# Side-chain changes in a minibinder against a hemerythrin domain protein

A leucine near the end of a target helix is the most distinctive residue of this site, offering a binder both a nonpolar side chain and an accessible backbone. The target is a hemerythrin domain-containing protein from Hydrogenophaga sp., and the binder is an 88-residue minibinder.

Target sequence: MRPKCPPRVRDALDQLLLDHEQIRKLLRQYDQLRLTDETGAEGRAERVDDLCDALSRLAHLEEGIFYPAVRRVLGRTASAQATFCDHARLRGLIAQLDEMPPGDRACDAVVADMGDCVLPWMNAAPAKLFVAVRLAGLDTLTLGREMALRRRREPPAKRLKPVPGPTGSTWLAASGWPQPGRLASG

Starting binder sequence: HPLSKEEIVEVGKEAMEDFGFKSGAVYEAFKNFLKLYSKADFEDPLAGLKSMYEKYFKQFKEALPEEADEFKELYEAFIKKIEEKEAQ

The predicted pose of the binder on its target:
Amino acid sequence: MRPKCPPRVRDALDQLLLDHEQIRKLLRQYDQLRLTDETGAEGRAERVDDLCDALSRLAHLEEGIFYPAVRRVLGRTASAQATFCDHARLRGLIAQLDEMPPGDRACDAVVADMGDCVLPWMNAAPAKLFVAVRLAGLDTLTLGREMALRRRREPPAKRLKPVPGPTGSTWLAASGWPQPGRLASG
Amino acid sequence: HPLSKEEIVEVGKEAMEDFGFKSGAVYEAFKNFLKLYSKADFEDPLAGLKSMYEKYFKQFKEALPEEADEFKELYEAFIKKIEEKEAQ
């Protein structure tokens, strides 16, 4: 017997947690297929595509909607900035995978690096960033509606763009976000 | 005289107006803390405030350790204002 109906609308943080779980599932699926020799090559290729698409969708939502809202309620604190996912590293890993033949065993190491990139951040977010924004009163229901609208309007396969040829970096311009520590070096 | 919940909330707003915030996160979190307090029901409004603060601050310090001292300073100023008004 339930005391009250659960919330029916997924807020922004619940949506991000679902994205995290999908990414964890894809990483586990890849790791299982990696253990099966050549019989898993087509499945490994499919999981790489799914993983790159899921991470690209997540990064677009974070850059376009979630992180701007976080900065509005937490300001410029070093603690808040340090918890953002490293999208520049993620773009580089996706670009490496895009350059490899589908199912190539060289993908194994890059997928492992991708897990090392995103898993620590995804694991820390519920106890750190998400608690902080809830305590600061972020309107996660309104933000969740904005994110849901963006998911419906954007193509499902819009990937973080690979590095273009030597004449320019059009994917970098499309992403628009500087990396947190990058400006300090430069 | 003991203050009502509504009077305590007003004292909290006064404490915020008087406080020299260094962190936007502290400002937003304290505003939200008062908002949540105002929506809750307590038999003893001041005891309820203190109990709610202890739970809220524990989470705040874990999530935003560098801002925790400022949040605590504001709370202490708030409590002092309550005590002064109750002594009148």
């Amino acid at each position: 017997m339930r005391p009250k109906c659960p919330p029916r609308v997924r807020d922004a943080l619940d949506q991000l947690l679902l994205d995290h779980e999908q990414i964890r599932k894809l990483l586990r699926q890849y790791d299982q297929l990696r253990l099966t020799d050549e019989t898993g090559a087509e499945g490994r290729a499919e999981r790489v595509d799914d993983l790159c698409d899921a991470l690209s969708r997540l990064a677009h939502l974070e850059e376009g909607i979630f992180y701007p809202a976080v900065r509005r309620v937490l300001g410029r604190t070093a603690s808040a900035q340090a918890t953002f996912c490293d999208h520049a590293r993620l773009r580089g890993l996706i670009a490496q995978l895009d350059e490899m033949p589908p199912g190539d065993r060289a993908c194994d190491a890059v997928v492992a690096d991708m897990g090392d990139c995103v898993l620590p951040w995804m694991n820390a977010a519920p106890a750190k960033l998400f608690v902080a924004v809830r305590l600061a009163g972020l309107d996660t229901l309104t933000l969740g509606r904005e994110m849901a609208l963006r998911r419906r309007r954007e193509p499902p396969a819009k990937r973080l763009k690979p590095v273009p040829g030597p004449t320019g970096s059009t994917w970098l311009a499309a992403s628009g976000w500087p990396q947190p520590g990058r400006l300090a070096s430069g | 005289h003991p203050l009502s919940k509504e009077e305590i909330v007003e004292v909290g707003k006064e404490a915020m107006e008087d406080f020299g915030f260094k962190s936007g996160a502290v400002y937003e979190a304290f505003k939200n803390f008062l908002k949540l307090y105002s929506k809750a029901d307590f038999e003893d409004p001041l005891a309820g405030l203190k109990s709610m603060y202890e739970k809220y601050f524990k989470q705040f310090k874990e999530a935003l350790p560098e801002e925790a001292d400022e949040f605590k300073e504001l709370y202490e100023a708030f409590i002092k204002k309550i005590e002064e008004k109750e002594a009148q």

That leucine, target Leu135, initially lies against binder Tyr56, Gln59 and Phe60, while binder Asn32 and Tyr56 hydrogen-bond to its backbone. All structures and effects on binding are computed predictions, not measurements. Each step modifies the baseline, meaning the best design so far, and is compared with it.

## 1. A29S

The A29S variant is predicted to bind far more strongly than the starting design and becomes the baseline. Both alanine and serine at this helix 2 position only graze target Leu135 and Ala136. Serine adds a hydroxyl with little bulk, but the contacts do not explain the gain.

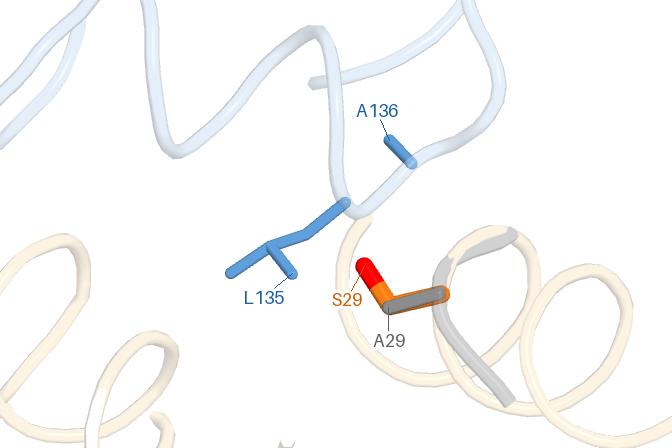
A29S beside target Leu135 and Ala136, with the old side chain in gray, the new one in orange and target residues in blue. Here and below, any dashes link polar atoms that lie close in one sampled model; the text follows the consensus of the predictions, so the two can differ.

## 2. E67Y

With E67Y in the binder, predicted affinity falls sharply. Binder Glu67, on helix 4, rests against target Thr77, whereas the tyrosine variant cannot be placed reliably. A rigid ring may suit this polar spot less well than a flexible, charged chain.

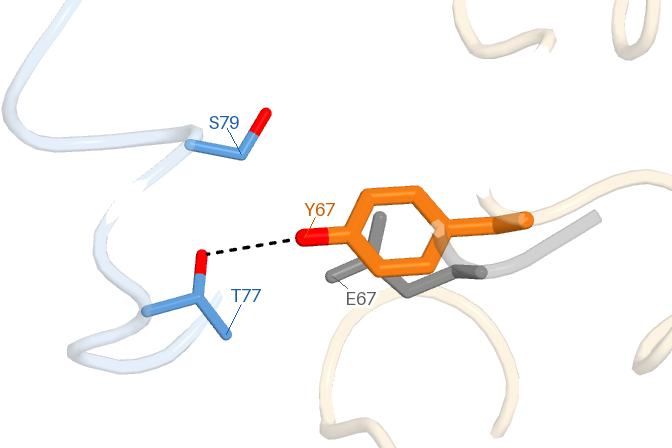
E67Y near target Thr77 and Ser79.

## 3. S29I and A63M

When S29I and A63M are introduced, modelled binding is greatly weakened. In the baseline, Ser29 skims target Leu135 and Ala136, and Ala63 on helix 3 sits against target Val131 and Ala132. The variant has no dependable bound structure. Both replacements are larger, so crowding is plausible, but neither can be blamed individually.

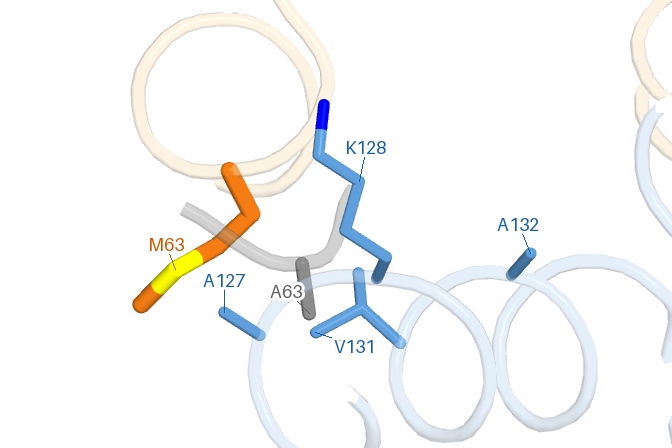
A63M among target Ala127, Lys128, Val131 and Ala132.

## 4. F60Y and E67Y

With F60Y and E67Y together, affinity is expected to decrease. Binder Tyr60 keeps the phenylalanine's contact with target Leu135, and Tyr67 stays on target Thr77 while adding a hydrogen bond to the Leu74 backbone. The binder shifts: its Asn32 bonds to the target Arg134 backbone and its Leu64 reaches Leu74, but its Glu28 leaves Val73, Asn32 leaves Ala136, and Glu62 loses a backbone hydrogen bond to Lys128. These losses may outweigh the additions, although the penalty is smaller than with E67Y alone.

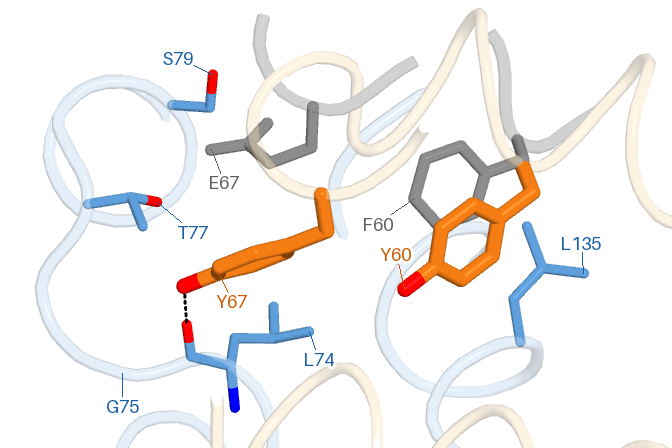
F60Y and E67Y with target Leu74, Gly75, Thr77, Ser79 and Leu135.

## 5. A63Q

The A63Q variant has far weaker computed binding than the baseline. The methyl group of binder Ala63 meets target Val131 and Ala132, while the glutamine variant has no clear placement. A long, polar side chain is probably a poor match for this nonpolar patch.

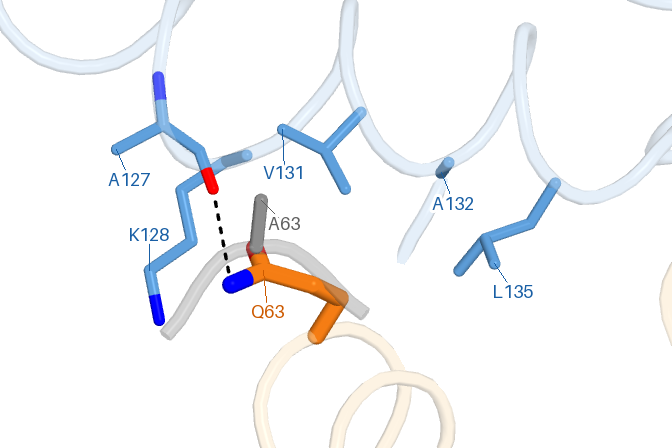
A63Q facing target Ala127, Lys128, Val131, Ala132 and Leu135.

## 6. N32Y and A63Q

Putting N32Y and A63Q into the binder lowers predicted affinity steeply, and the complex becomes uncertain. Tyrosine removes the binder Asn32 amide, which bonds to the target Leu135 backbone and lies against Ala136 and Gly137. Because A63Q is very damaging alone, this step says little about N32Y itself.

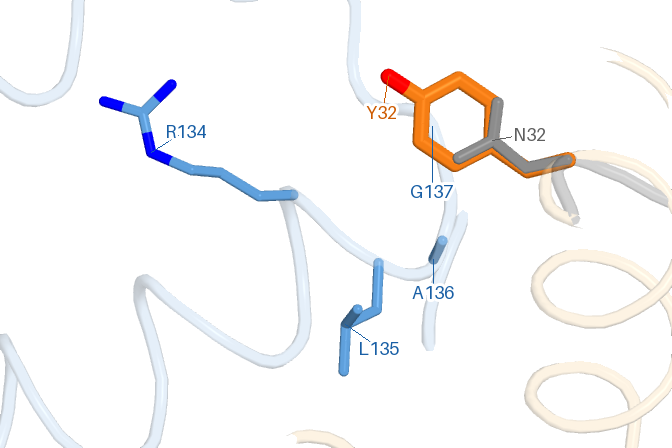
N32Y, superimposed on the baseline's pose, beside target Arg134, Leu135, Ala136 and Gly137.

## 7. A63Y

When A63Y enters the baseline, modelled binding is much weakened. Binder Tyr63 touches target Val131 but lacks the alanine's contact with Ala132. Binder Phe60 also leaves target Leu135, and the Glu62 backbone loses its bond to target Lys128. The large ring may be propping helix 3 away from the surface.

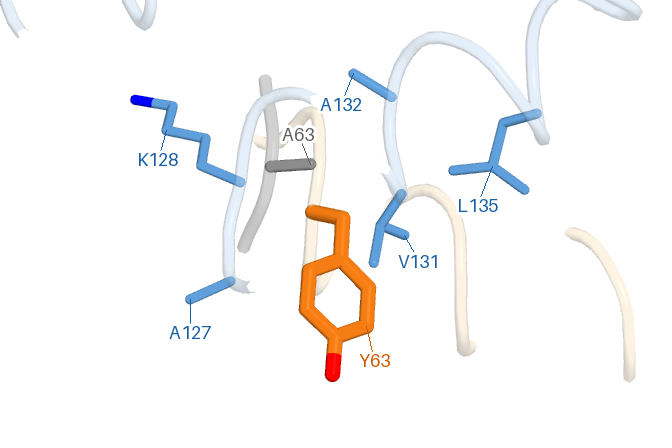
A63Y with target Ala127, Lys128, Val131, Ala132 and Leu135.

## 8. Q59N

In the case of Q59N, affinity is expected to drop substantially. Binder residue 59 still contacts target Leu135, while target Ala136 exchanges its contact with binder Asn32 for one with Glu28. Asparagine is one methylene shorter and may cover the leucine less well, though these modest differences do not account for so large a loss.

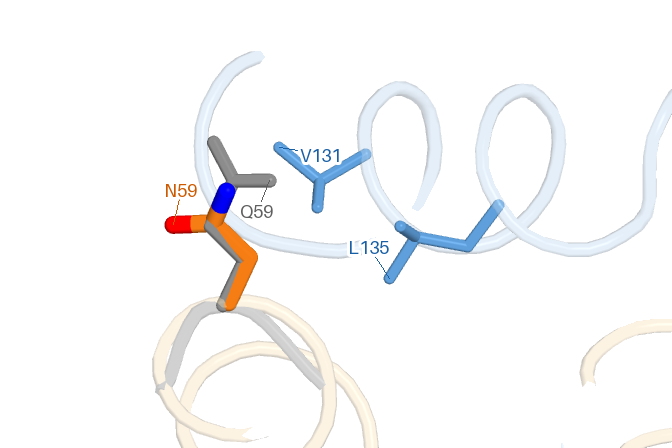
Q59N near target Val131 and Leu135, with the earlier binder superimposed on the new pose.

## 9. E28H and A63V

The variant carrying E28H and A63V is predicted to bind more strongly, and both changes are carried forward. Binder His28 keeps the glutamate's contact with target Val73, adds Ala136 and hydrogen-bonds to the Arg72 backbone. Binder Val63 retains target Val131 and Ala132 and also reaches Lys128, while binder Asn32 gains a bond to the target Arg134 backbone. Compact, nonpolar valine plausibly fills its patch without crowding, but the contributions of the two changes cannot be separated.

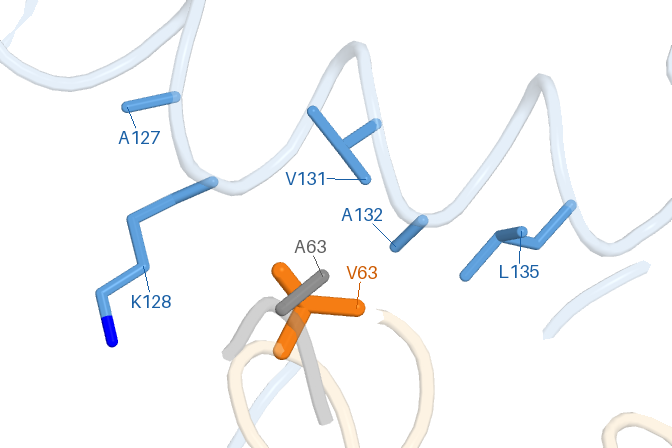
A63V among target Ala127, Lys128, Val131, Ala132 and Leu135.

## 10. N32S

With N32S in the binder, computed affinity falls sharply. Binder Asn32 bridges the backbones of target Arg134 and Leu135 and lies against Ala136 and Gly137. Serine keeps only the Leu135 bond, and appears too short to span this helix end.

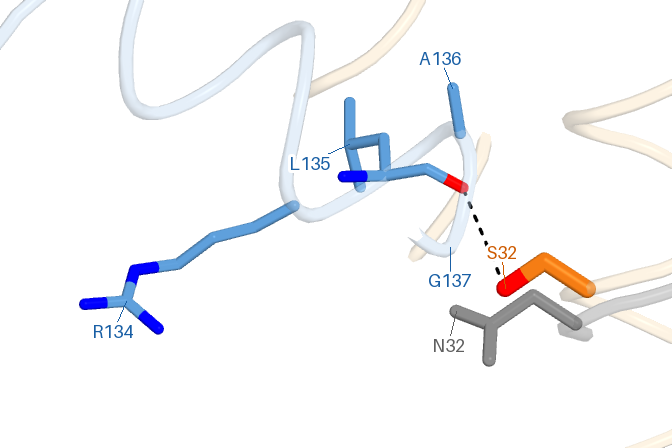
N32S beside target Arg134, Leu135, Ala136 and Gly137.

## 11. A25E

When A25E is introduced, predicted binding is severely weakened. Binder Ala25 sits against target Leu74, and no reliable arrangement emerges with glutamate there. A likely cause is the cost of pressing a larger, charged group against the leucine.

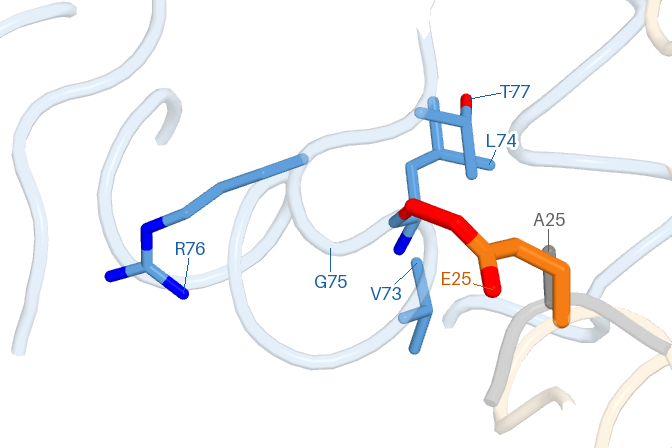
A25E near target Val73, Leu74, Gly75, Arg76 and Thr77.

## 12. Q59E

With Q59E, affinity is expected to stay about the same, and the baseline keeps Gln59. Both side chains lie on target Val131 and Leu135. Since they have the same length and the shorter asparagine fares poorly, reach seems to matter more here than charge.

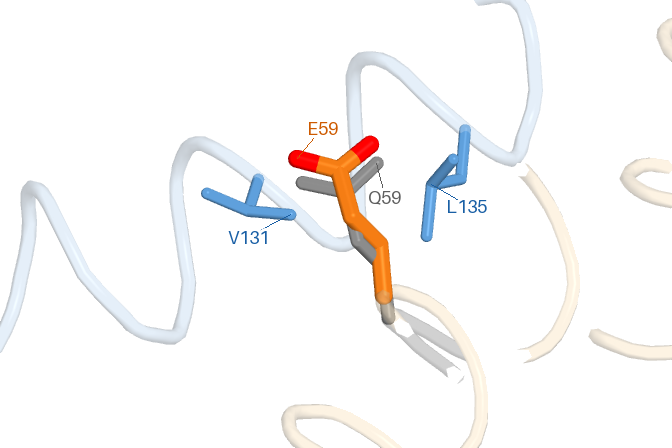
Q59E beside target Val131 and Leu135.

## 13. L64F

The L64F variant has weaker modelled binding than the baseline. In this binder loop, phenylalanine contacts target Leu74 and Ala132 just as leucine does. However, binder Ala25 loses target Leu74 and binder Val63 loses target Lys128, suggesting that the ring displaces its neighbors.

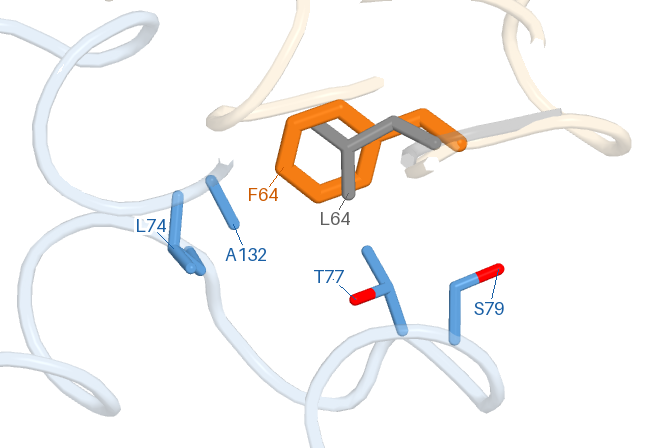
L64F with target Leu74, Thr77, Ser79 and Ala132.

## 14. E62L and V63L

Putting E62L and V63L into the binder lowers predicted affinity. Binder residue 62 loses its backbone bond to target Lys128 and no longer touches the target consistently. Leu63 retains target Lys128 and Val131 but not Ala132, and binder Phe60 leaves Leu135. The resemblance to A63Y suggests excess bulk at position 63, though E62L may also contribute.

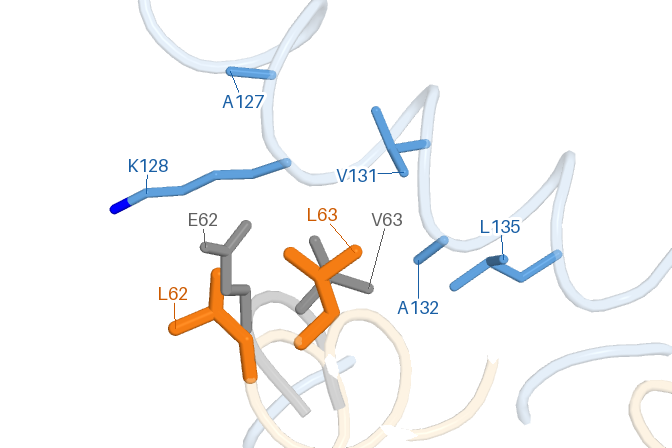
E62L and V63L near target Ala127, Lys128, Val131, Ala132 and Leu135.

## 15. G24E

When G24E is introduced, computed binding improves, and the variant becomes the baseline. Binder Gly24 only brushes target Val73, whereas Glu24 rests on Gly75 in a target loop. The binder repositions, so that its Ala25 forms a backbone-to-backbone hydrogen bond with target Leu74, and its Glu66 and Glu67 meet target Gln81 and Ala78, respectively. The gain may come from this new fit, and replacing glycine could also steady helix 2.

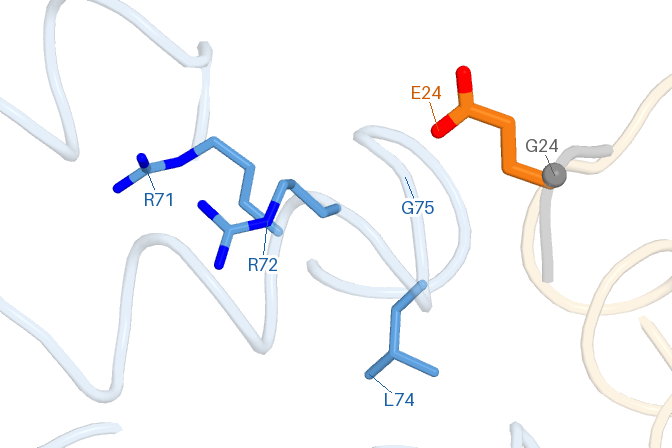
G24E near target Arg71, Arg72, Leu74 and Gly75.

## 16. Y56A

In the case of Y56A, affinity is expected to hold, and the baseline keeps Tyr56. Alanine gives up the tyrosine's hydrogen bond and nearly all its contact with target Leu135. The Ala25, Glu66 and Glu67 interactions gained in step 15 also disappear. In possible compensation, binder His28, Asn32 and Glu67 recover earlier interactions with target Arg72, Ala136 and Thr77, respectively.

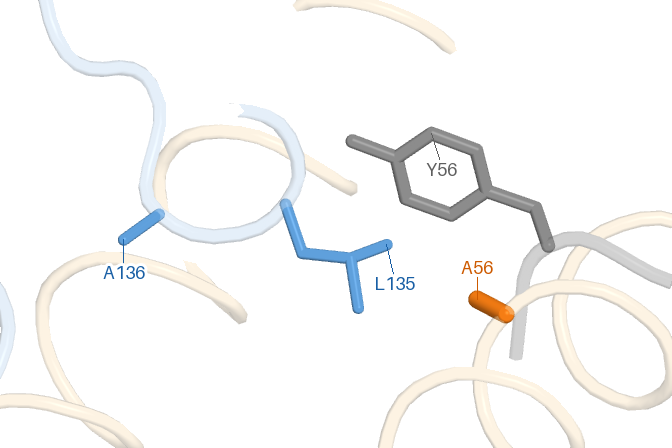
Y56A beside target Leu135 and Ala136.

## 17. E66Q

The E66Q variant has predicted binding on par with the baseline and is not carried forward. Either binder residue lies against target Gln81 and hydrogen-bonds to it through the binder backbone. Neither interaction requires a charge, which probably explains the tolerance.

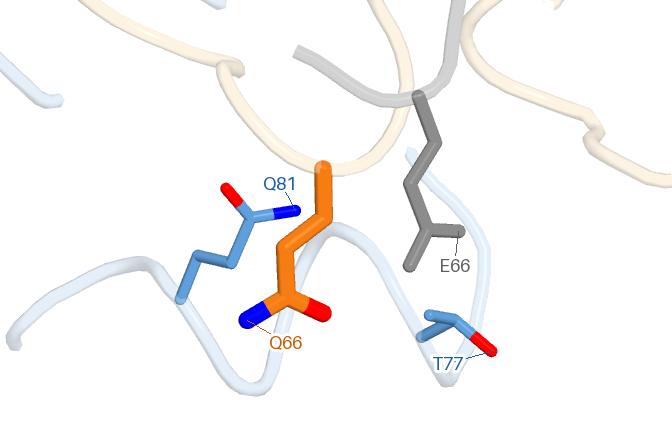
E66Q with target Thr77 and Gln81.

## 18. N32D

With N32D in the binder, modelled affinity falls steeply, and no trustworthy complex results. Binder Asn32 presumably donates its hydrogen bonds to the backbone carbonyls of target Arg134 and Leu135. Aspartate is similar in size but cannot donate when charged, and those oxygens would likely repel it.

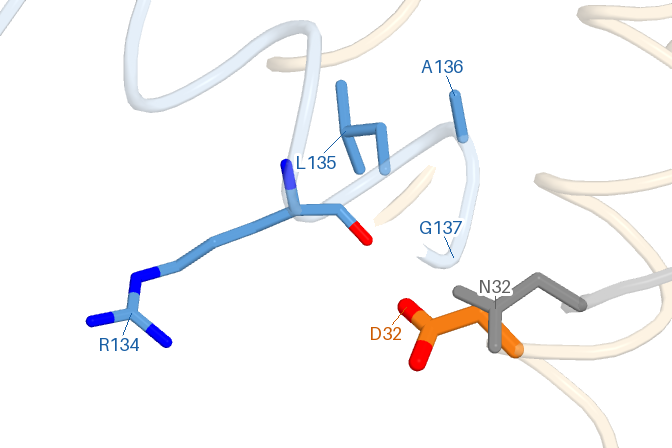
N32D beside target Arg134, Leu135, Ala136 and Gly137.

## Final design and target preferences

The best design combines G24E, E28H, A29S and A63V. It is predicted to bind far more strongly than the starting design, through a confidently modelled interface.

Final binder sequence: HPLSKEEIVEVGKEAMEDFGFKSEAVYHSFKNFLKLYSKADFEDPLAGLKSMYEKYFKQFKEVLPEEADEFKELYEAFIKKIEEKEAQ

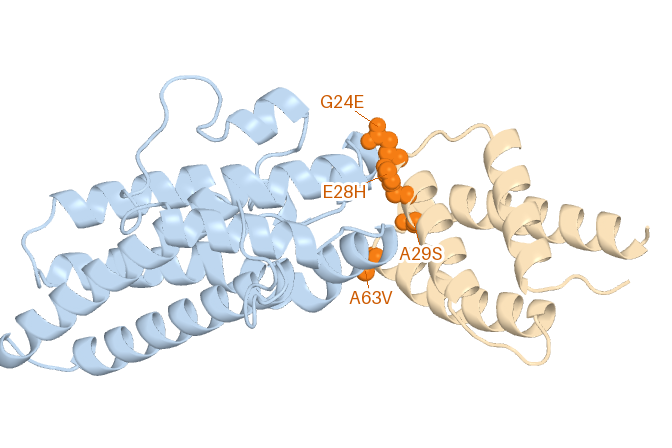
The final complex, with the target in pale blue, the binder in pale orange and side chains that differ from the start as orange spheres.

At the helix end around target Leu135, the predictions favor asparagine at binder position 32 to engage the backbone, serine at 29, and a side chain of glutamine's length at 59. Binder Phe60 and Tyr56 also cover the leucine, although the tyrosine appears dispensable.

On target Val131 and Ala132, they favor a compact nonpolar residue at binder position 63, with leucine at 64. Along target Val73 to Gly75, they favor binder Glu24, Ala25 and His28, the last assessed only together with Val63. Near target Gln81, binder position 66 accepts glutamate or glutamine.

The predictions argue against long or bulky side chains at binder position 63, aromatic rings at 64 and 67, glutamate at 25, shortening at 59, and serine or aspartate at 32.